# Side chain by side chain: a minibinder for UPF0225 protein RGE_34290

A methionine sits one residue from the end of the target chain, on a strand where its flexible, greasy side chain is within reach of a binder. The target is the UPF0225 protein RGE_34290 from Pseudomonadota, or possibly one domain of it, and the rest of the site mixes aromatic rings with charged groups.

Target sequence: MLAPPEDQTMTPCPCGLKADYDDCCGRWHAGAAAPTAEALMRSRYSAYVLALEPYLLATWHASTRPESVEFEPGLKWLGLEVRRAREDGDTATVEFVARSKLAGRAFRLHETSRFVREDGRWYYVDGEMR

The starting design was a helical minibinder of 91 residues: SKVDEVVEDSEAFYELINIVVSLVEAKKSGDKKAYKKYRKKLRKFRKKHGVSKEEALEIVYLFLKVNKIGPANIYRMIKNHPDLVEEVVLQ

Folding the sequences together gives this model.
């Protein structure tokens, strides 16, 4: 007779993994160190979706960190596809495609992002357009 | 529009951005050979896609709006050198 009394209330994680936000990117947004560069990259995508400027700045390597992050009004994120993640010690790359829409125009960002791990935490450094 | 055609074709979009970044870099470093090379590439790009100088600049500004998550080095080169970007695109 009834939906089971389990915690079925779910806020899907914006990063595209089949998981609740609180059990996915939300863990990293709450302060736990992302365990991999891919997890960090996904959490930064989710942070752009949710406009979490402090998180983006805190996870940006100091050598490339901007003074602030601007969020474009009306920009809608449509999805993220991670194609490849490669870690080599304290460096990593993540290749991804992110899709967005602004003022009726569709955009497809294809990038390989670079990451470094310092003091047990991964940081975004920069990327290369693919 | 012609702007729409370029930005919806990620290969064309990135080609223009890379040309503009290369021009800015060449201008900053005084590399006259690279500057001449990429001036020619920009003219060829504009002719191939039928975009004006002003439309090319609009495309660069669209890149800044939508590439917030993308490559910080490329984004920063364009964002931090607005006068050079305008100069190399508009002449």
């Amino acid at each position: 007779m009834l939906a089971p009394p389990e915690d079925q209330t779910m806020t899907p994680c914006p990063c595209g993994l089949k998981a609740d936000y609180d059990d996915c990117c939300g863990r990293w947004h709450a302060g736990a160190a992302a365990p991999t560069a891919e997890a960090l990259m996904r959490s930064r995508y989710s942070a752009y979706v949710l406009a979490l400027e402090p998180y983006l700045l805190a996870t940006w390597h100091a050598s490339t960190r901007p003074e602030s992050v601007e969020f474009e009004p009306g920009l809608k994120w449509l999805g993220l596809e991670v194609r490849r993640a490669r870690e080599d010690g304290d460096t990593a790359t993540v290749e991804f495609v992110a899709r967005s829409k602004l003022a009726g125009r569709a955009f497809r960002l294809h990038e390989t992002s670079r990451f470094v791990r310092e003091d047990g935490r991964w940081y975004y450094v920069d990327g290369e357009m693919r | 529009s012609k702007v729409d055609e370029v930005v919806e074709d990620s290969e064309a979009f990135y080609e223009l951005i890379n040309i503009v970044v290369s021009l800015v870099e060449a201008k900053k470093s005084g590399d006259k050979k690279a500057y001449k090379k990429y001036r020619k590439k920009l003219r060829k790009f504009r002719k191939k896609h039928g975009v004006s100088k002003e439309e090319a600049l609009e495309i660069v500004y669209l890149f800044l709006k939508v590439n917030k998550i993308g490559p910080a080095n490329i984004y920063r080169m364009i964002k931090n050198h607005p006068d050079l970007v305008e100069e190399v695109v508009l002449q």

All structures and binding effects described here were predicted by computation, not measured in a laboratory. Each candidate carried one binder mutation and was compared with the parent sequence, meaning the best design up to that point.

## p.Val7Trp

With p.Val7Trp, predicted binding suffered. Val7, in the binder's first helix, had rested against the target's Arg105 and Phe107. The tryptophan could not be placed reliably, so its contacts were uncertain, but its double ring may have been too large for a spot that suited valine.

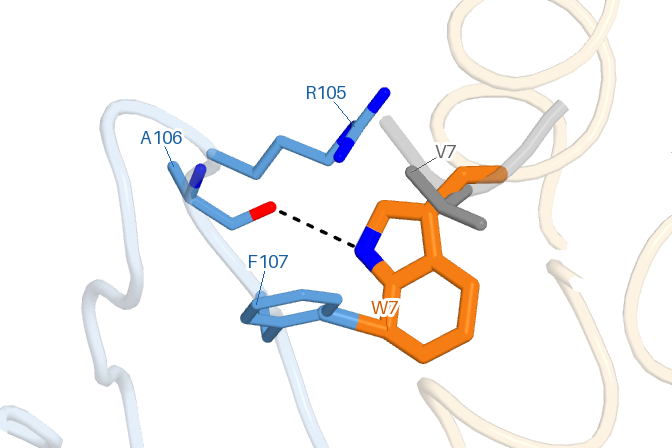
The p.Val7Trp site, with the old side chain in gray, the new one in orange, and target residues Arg105, Ala106 and Phe107 in blue. The close-ups each come from a single predicted structure, whose polar contacts are dashed; the text follows the consensus of the predictions, so the two can differ.

## p.Gly70His

Compared with the parent sequence, p.Gly70His was predicted to preserve affinity. Gly70, in a binder loop, had hydrogen-bonded through its backbone to target Tyr124. Histidine kept that bond, added one to target Arg44, and settled against a patch including Met41, Phe96 and Ser113. The extra contacts brought no clear advantage, and glycine stayed.

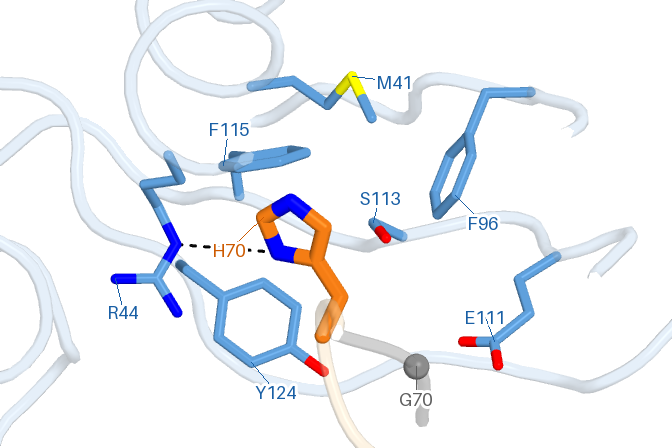
Mutation p.Gly70His among target residues including Met41, Arg44, Phe96 and Tyr124.

## p.Lys65Leu

The computed outcome of p.Lys65Leu was essentially no change. In the binder's fourth helix, lysine and leucine both lay against the target's Glu72 and Leu102. That suggested the lysine's hydrocarbon stem mattered more here than its charge.

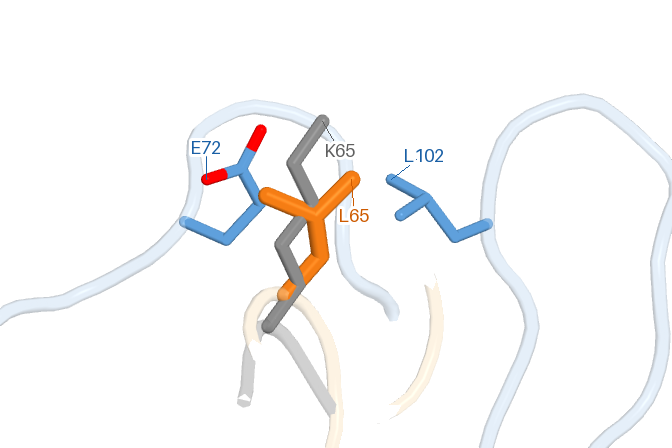
Mutation p.Lys65Leu beside target Glu72 and Leu102.

## p.Ala72Val

For the p.Ala72Val candidate, modelled binding persisted about unchanged. Ala72, in the binder's fifth helix, had only grazed target Tyr124 and Gly127. The larger valine reached target Trp60, a reasonable hydrophobic pairing that was not enough to displace the parent sequence.

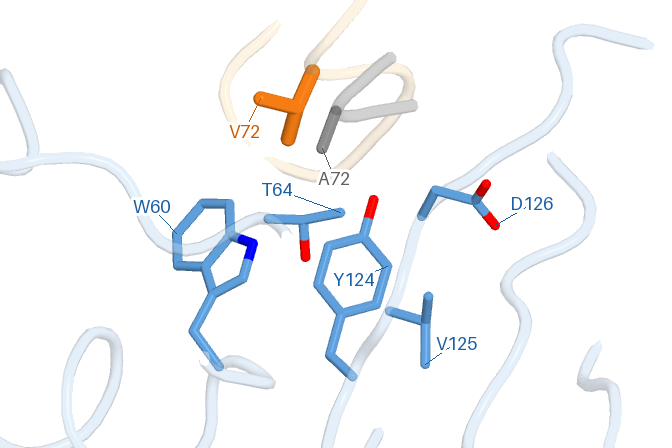
Mutation p.Ala72Val with target Trp60, Thr64 and Tyr124 through Asp126.

## p.Asn18Leu

Predicted binding was largely unaffected by p.Asn18Leu. Asn18, in the binder's second helix, had no consistent partner on the target, whereas leucine leaned on Met129, the methionine near the target's end. The nonpolar side chains suited each other, but no benefit followed.

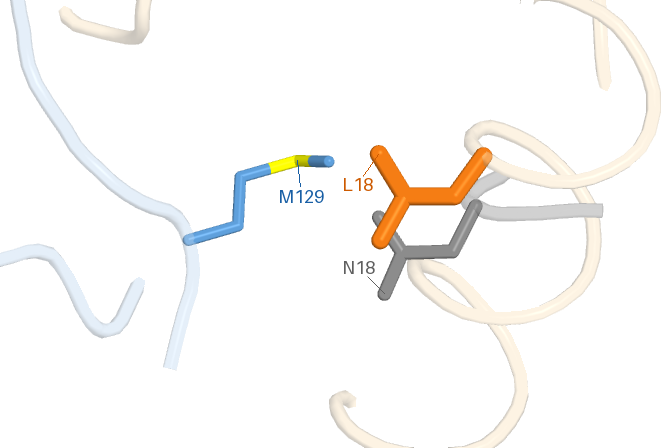
Mutation p.Asn18Leu next to target Met129.

## p.Ile17Met

The neighbouring mutation p.Ile17Met was expected to maintain the affinity of the parent sequence. Binder Ile17 had touched target Met129, and its replacement made no lasting contact with the target. That particular contact therefore seemed dispensable.

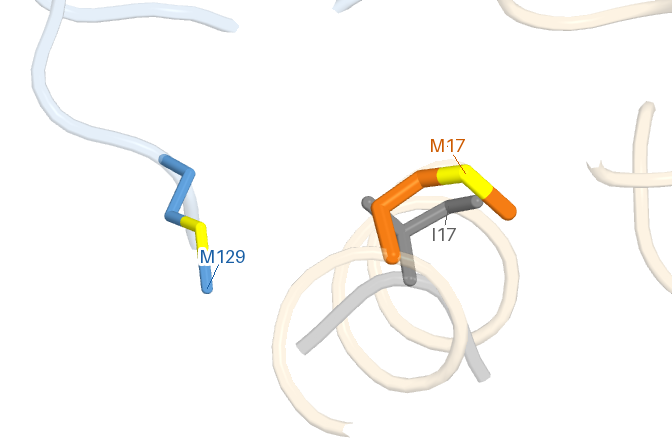
Mutation p.Ile17Met, shown with target Met129.

## p.Phe63Ile

The modelled result of p.Phe63Ile was no real change in target engagement. Phe63, in the binder's fourth helix, had lain against target Met129, while isoleucine met target Phe107 instead. A sizeable aliphatic side chain could apparently stand in for the ring.

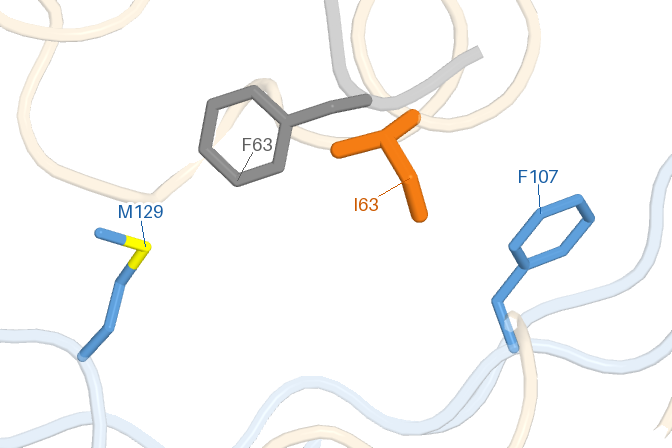
Mutation p.Phe63Ile with target Phe107 and Met129.

## p.Gly70Met

For p.Gly70Met, computed binding stayed about level. Methionine retained glycine's backbone hydrogen bond to target Tyr124 and spread across the target's Met41, Arg44, Phe96, Ser113, Phe115 and Tyr124. As with histidine, covering this patch earned little, perhaps because the new packing only offset the loss of glycine's backbone freedom.

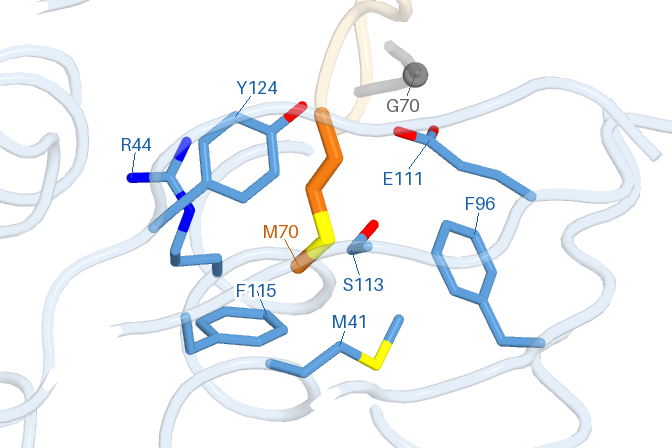
Mutation p.Gly70Met amid target residues including Met41, Arg44, Phe96, Phe115 and Tyr124.

## p.Asp4Asn

On the matter of p.Asp4Asn, predicted binding hardly moved. Asp4, in the binder's first helix, had formed a salt bridge with target Arg105. Neutral asparagine hydrogen-bonded to the same arginine and nestled against it, so a polar partner seemed sufficient.

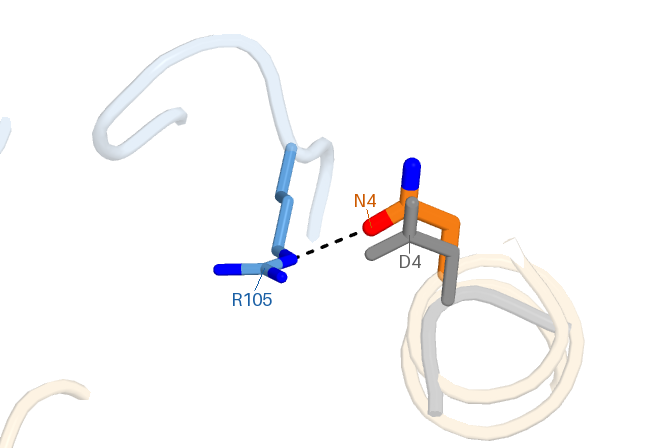
Mutation p.Asp4Asn beside target Arg105.

## p.Gly70Tyr

Relative to the parent sequence, p.Gly70Tyr was predicted to leave affinity much the same. The backbone hydrogen bond to target Tyr124 survived, but the ring found no steady packing partner, which may explain why it added nothing. The starting design remained the parent sequence.

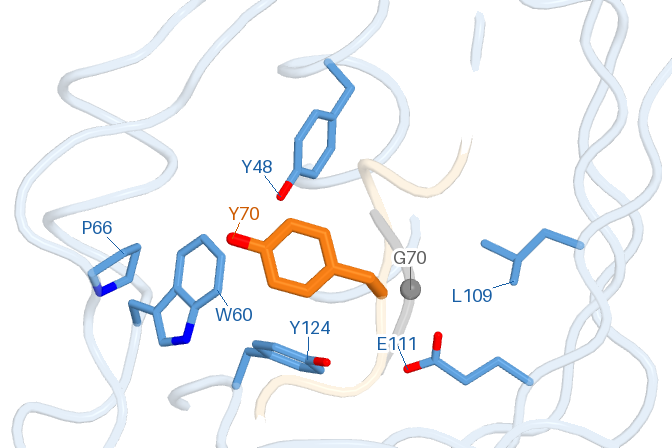
Mutation p.Gly70Tyr with target residues including Tyr48, Trp60, Leu109 and Tyr124.

## p.Ile69Gly

The computed outcome of p.Ile69Gly was an improvement in binding. Ile69, in the binder loop, had pressed against the target's Tyr45, Tyr48 and Trp77. Glycine merely brushed target Tyr48, Trp60 and Tyr124. Next door, binder Lys68 lost its backbone hydrogen bond to target Tyr48 and gained a salt bridge with target Glu72.

Farther away, binder Asp4 gained packing against target Arg105, and binder Ser10 a hydrogen bond to target Arg108. Both had also appeared in candidates that made no difference, so they were unlikely explanations. Glycine may have let the loop adopt a less strained shape, though the contacts alone did not settle this. The mutation was carried forward.

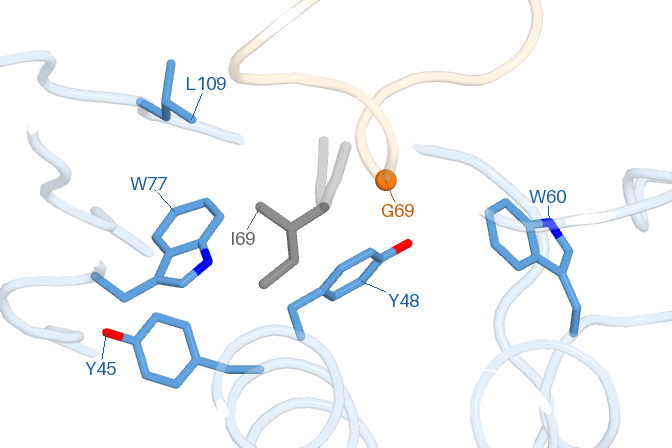
Mutation p.Ile69Gly with target Tyr45, Tyr48, Trp60, Trp77 and Leu109.

## p.Phe63Ala

For the p.Phe63Ala candidate, modelled binding deteriorated. In the new parent sequence, binder Phe63 only skimmed target Met129, and alanine had no stable target contact. Binder Asp4 also lost its packing against target Arg105, and binder Arg76 its hydrogen bond to the backbone of target Thr64. Since isoleucine had been tolerated, hydrophobic bulk here probably helped support the binder's own shape. Phenylalanine stayed.

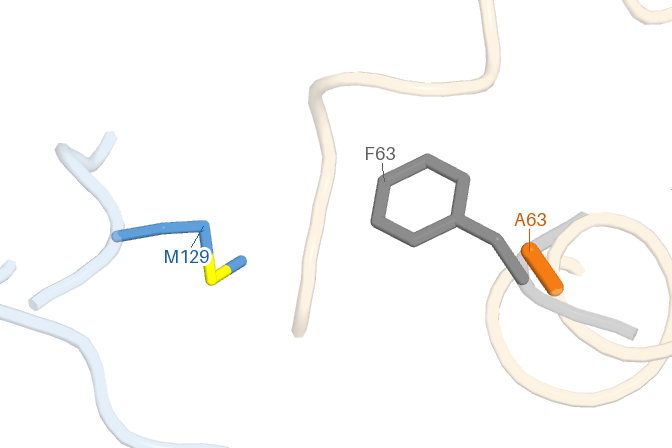
Mutation p.Phe63Ala, shown with target Met129.

## p.Ile17Trp

With p.Ile17Trp, predicted binding suffered badly. Neither isoleucine nor tryptophan held a steady target contact in this background. Yet binder Pro71 came away from target Gly127 and Met129, and binder Asp4 stopped packing against target Arg105. A rigid indole may have pushed the binder's helices out of position where flexible methionine had fitted. The mutation was dropped.

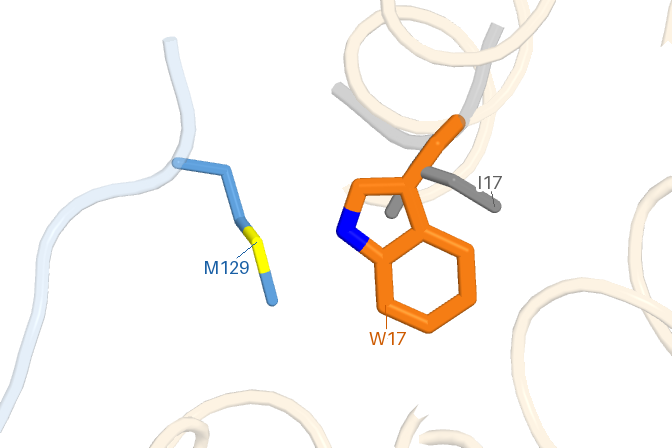
Mutation p.Ile17Trp and the target's Met129.

## p.Tyr14Gly

Compared with the parent sequence, p.Tyr14Gly was predicted to enhance affinity greatly. Tyr14, in the binder's second helix, had hydrogen-bonded to the backbone of target His110 and lain against His110, Met129 and Arg130. Glycine made only glancing contact with the last two.

The gains appeared in the binder's first helix. Val7 packed against target Arg105 and formed a backbone-to-backbone hydrogen bond with target Arg108, while Glu8 met target Ala106. Removing the ring plausibly let this end of the binder sit closer to the target strand, outweighing glycine's usual cost in a helix. This candidate, which also carried p.Ile69Gly, became the parent sequence.

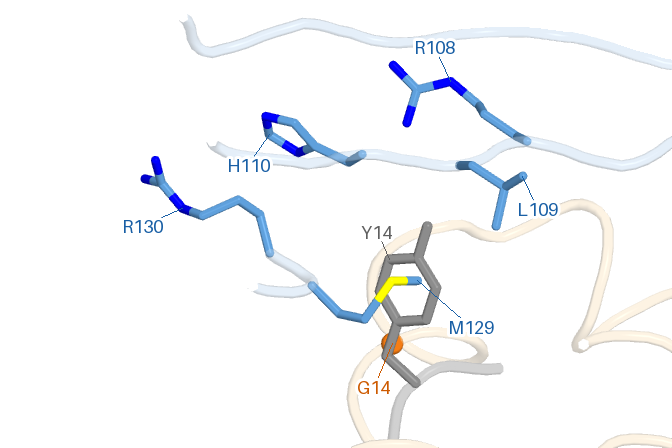
Mutation p.Tyr14Gly with target Arg108, Leu109, His110, Met129 and Arg130.

## p.Ser10Glu

The modelled effect of p.Ser10Glu on target engagement was negligible. Ser10, in the binder's second helix, had hydrogen-bonded to target Arg108 and fitted against Arg108, Leu109 and His110. The longer glutamate formed a salt bridge with target Arg83 instead. Meanwhile, binder Val66 gained contact with target Leu109, and binder Ala72 lost its backbone hydrogen bond to target Tyr124. The exchanges seemed to cancel, and serine was retained.

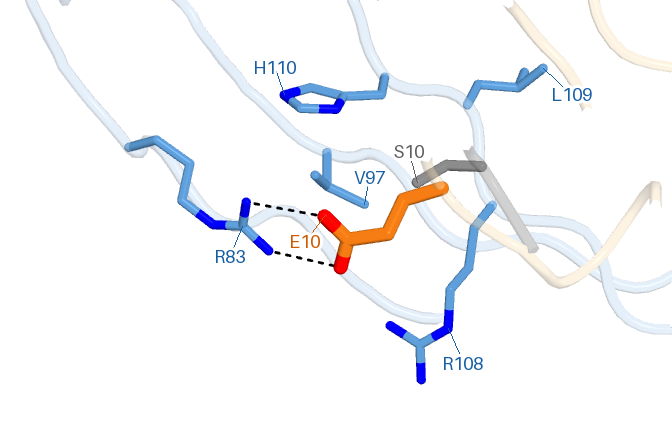
Mutation p.Ser10Glu with target Arg83, Val97 and Arg108 through His110.

## p.Gly70Phe

For p.Gly70Phe, predicted binding improved. Where glycine had offered a backbone hydrogen bond to target Tyr124, phenylalanine set its ring against the target's Tyr48, Trp77 and Leu109, a good hydrophobic match. Binder Ile17 also regained target Met129, and binder Ala72 reached target Asp126.

Histidine, methionine and even the closely related tyrosine had made no difference here, but all were tried while binder Ile69 occupied target Tyr48 and Trp77. Its removal may have freed that surface for a ring from position 70. Phenylalanine was never tried alongside Ile69, so this remained an inference. The mutation joined the parent sequence.

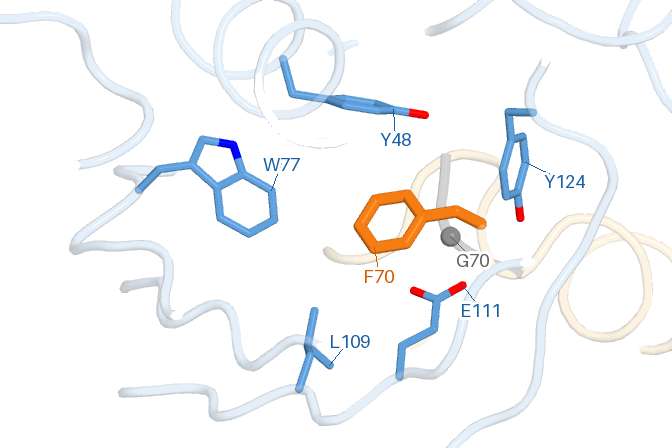
Mutation p.Gly70Phe with target Tyr48, Trp77, Leu109, Glu111 and Tyr124.

## p.Pro71His

With p.Pro71His, computed binding fell sharply. Pro71, in the binder loop, had rested on target Glu111, Gly127 and Met129. Histidine touched target Glu111, Glu128 and Met129, hydrogen-bonding to Glu111 and the Met129 backbone, and binder Asn73 gained a hydrogen bond to target Asp126.

However, binder Asn18 lost its own bond to that Met129 backbone, binder Lys68 its packing against target Glu72, and binder Phe70 its contact with target Leu109. Proline's rigid ring probably held the loop in a shape worth more than the new hydrogen bonds. Proline was kept.

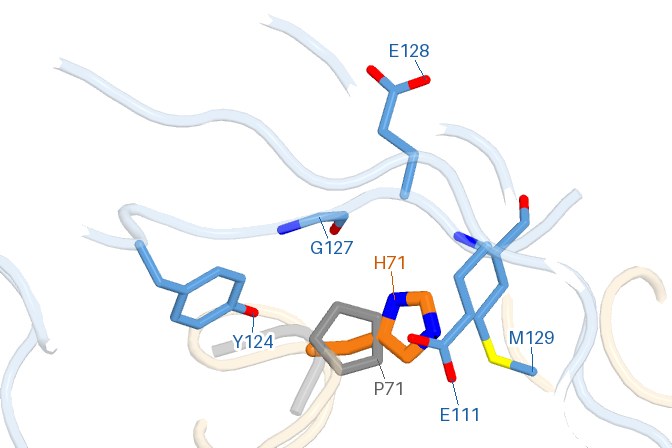
Mutation p.Pro71His with target Glu111, Tyr124 and Gly127 through Met129.

## The design with p.Tyr14Gly, p.Ile69Gly and p.Gly70Phe

The best design of the series combined these three mutations. Its predicted binding was far better than that of the starting design, and its interface was modelled with confidence.

Final sequence: SKVDEVVEDSEAFGELINIVVSLVEAKKSGDKKAYKKYRKKLRKFRKKHGVSKEEALEIVYLFLKVNKGFPANIYRMIKNHPDLVEEVVLQ

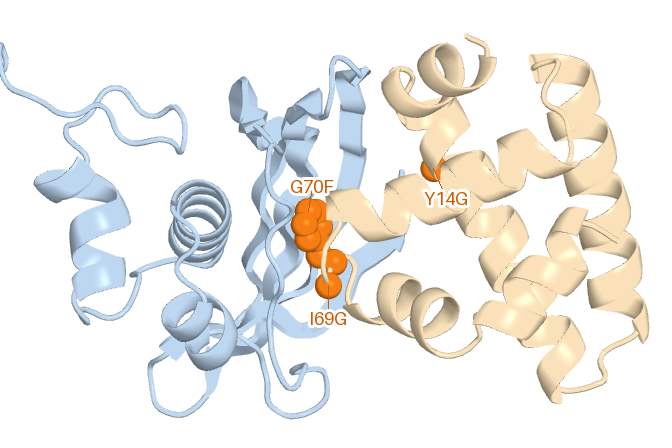
The whole final complex, with the target in pale blue, the binder in pale orange and the side chains that differ from the start as orange spheres.

## What this target wanted from a binder

The predictions favored a binder loop with glycine at 69, phenylalanine at 70 and proline at 71. This placed an aromatic ring on the target's Tyr48, Trp77 and Leu109, and a compact, rigid residue on its Gly127 and Met129. They also favored glycine over tyrosine at binder position 14, with Val7 and Ser10 lying along the target strand around Arg108.

In the final model, binder Phe13, Leu62 and Val66 covered target Phe107, while binder Ile17, Phe63 and Ile74 gathered around target Met129. Position 17 accepted isoleucine or methionine, and position 63 phenylalanine or isoleucine. Binder Asp4 and Glu58 paired with target Arg105, although asparagine served equally at 4, and binder Lys68 paired with target Glu70 and Glu72.

The predictions argued against tryptophan at binder positions 7 and 17, alanine at 63 and histidine at 71. Extra contacts alone were a poor guide: the favored design shed bulk at 14 and 69, kept it at 63 and added it at 70.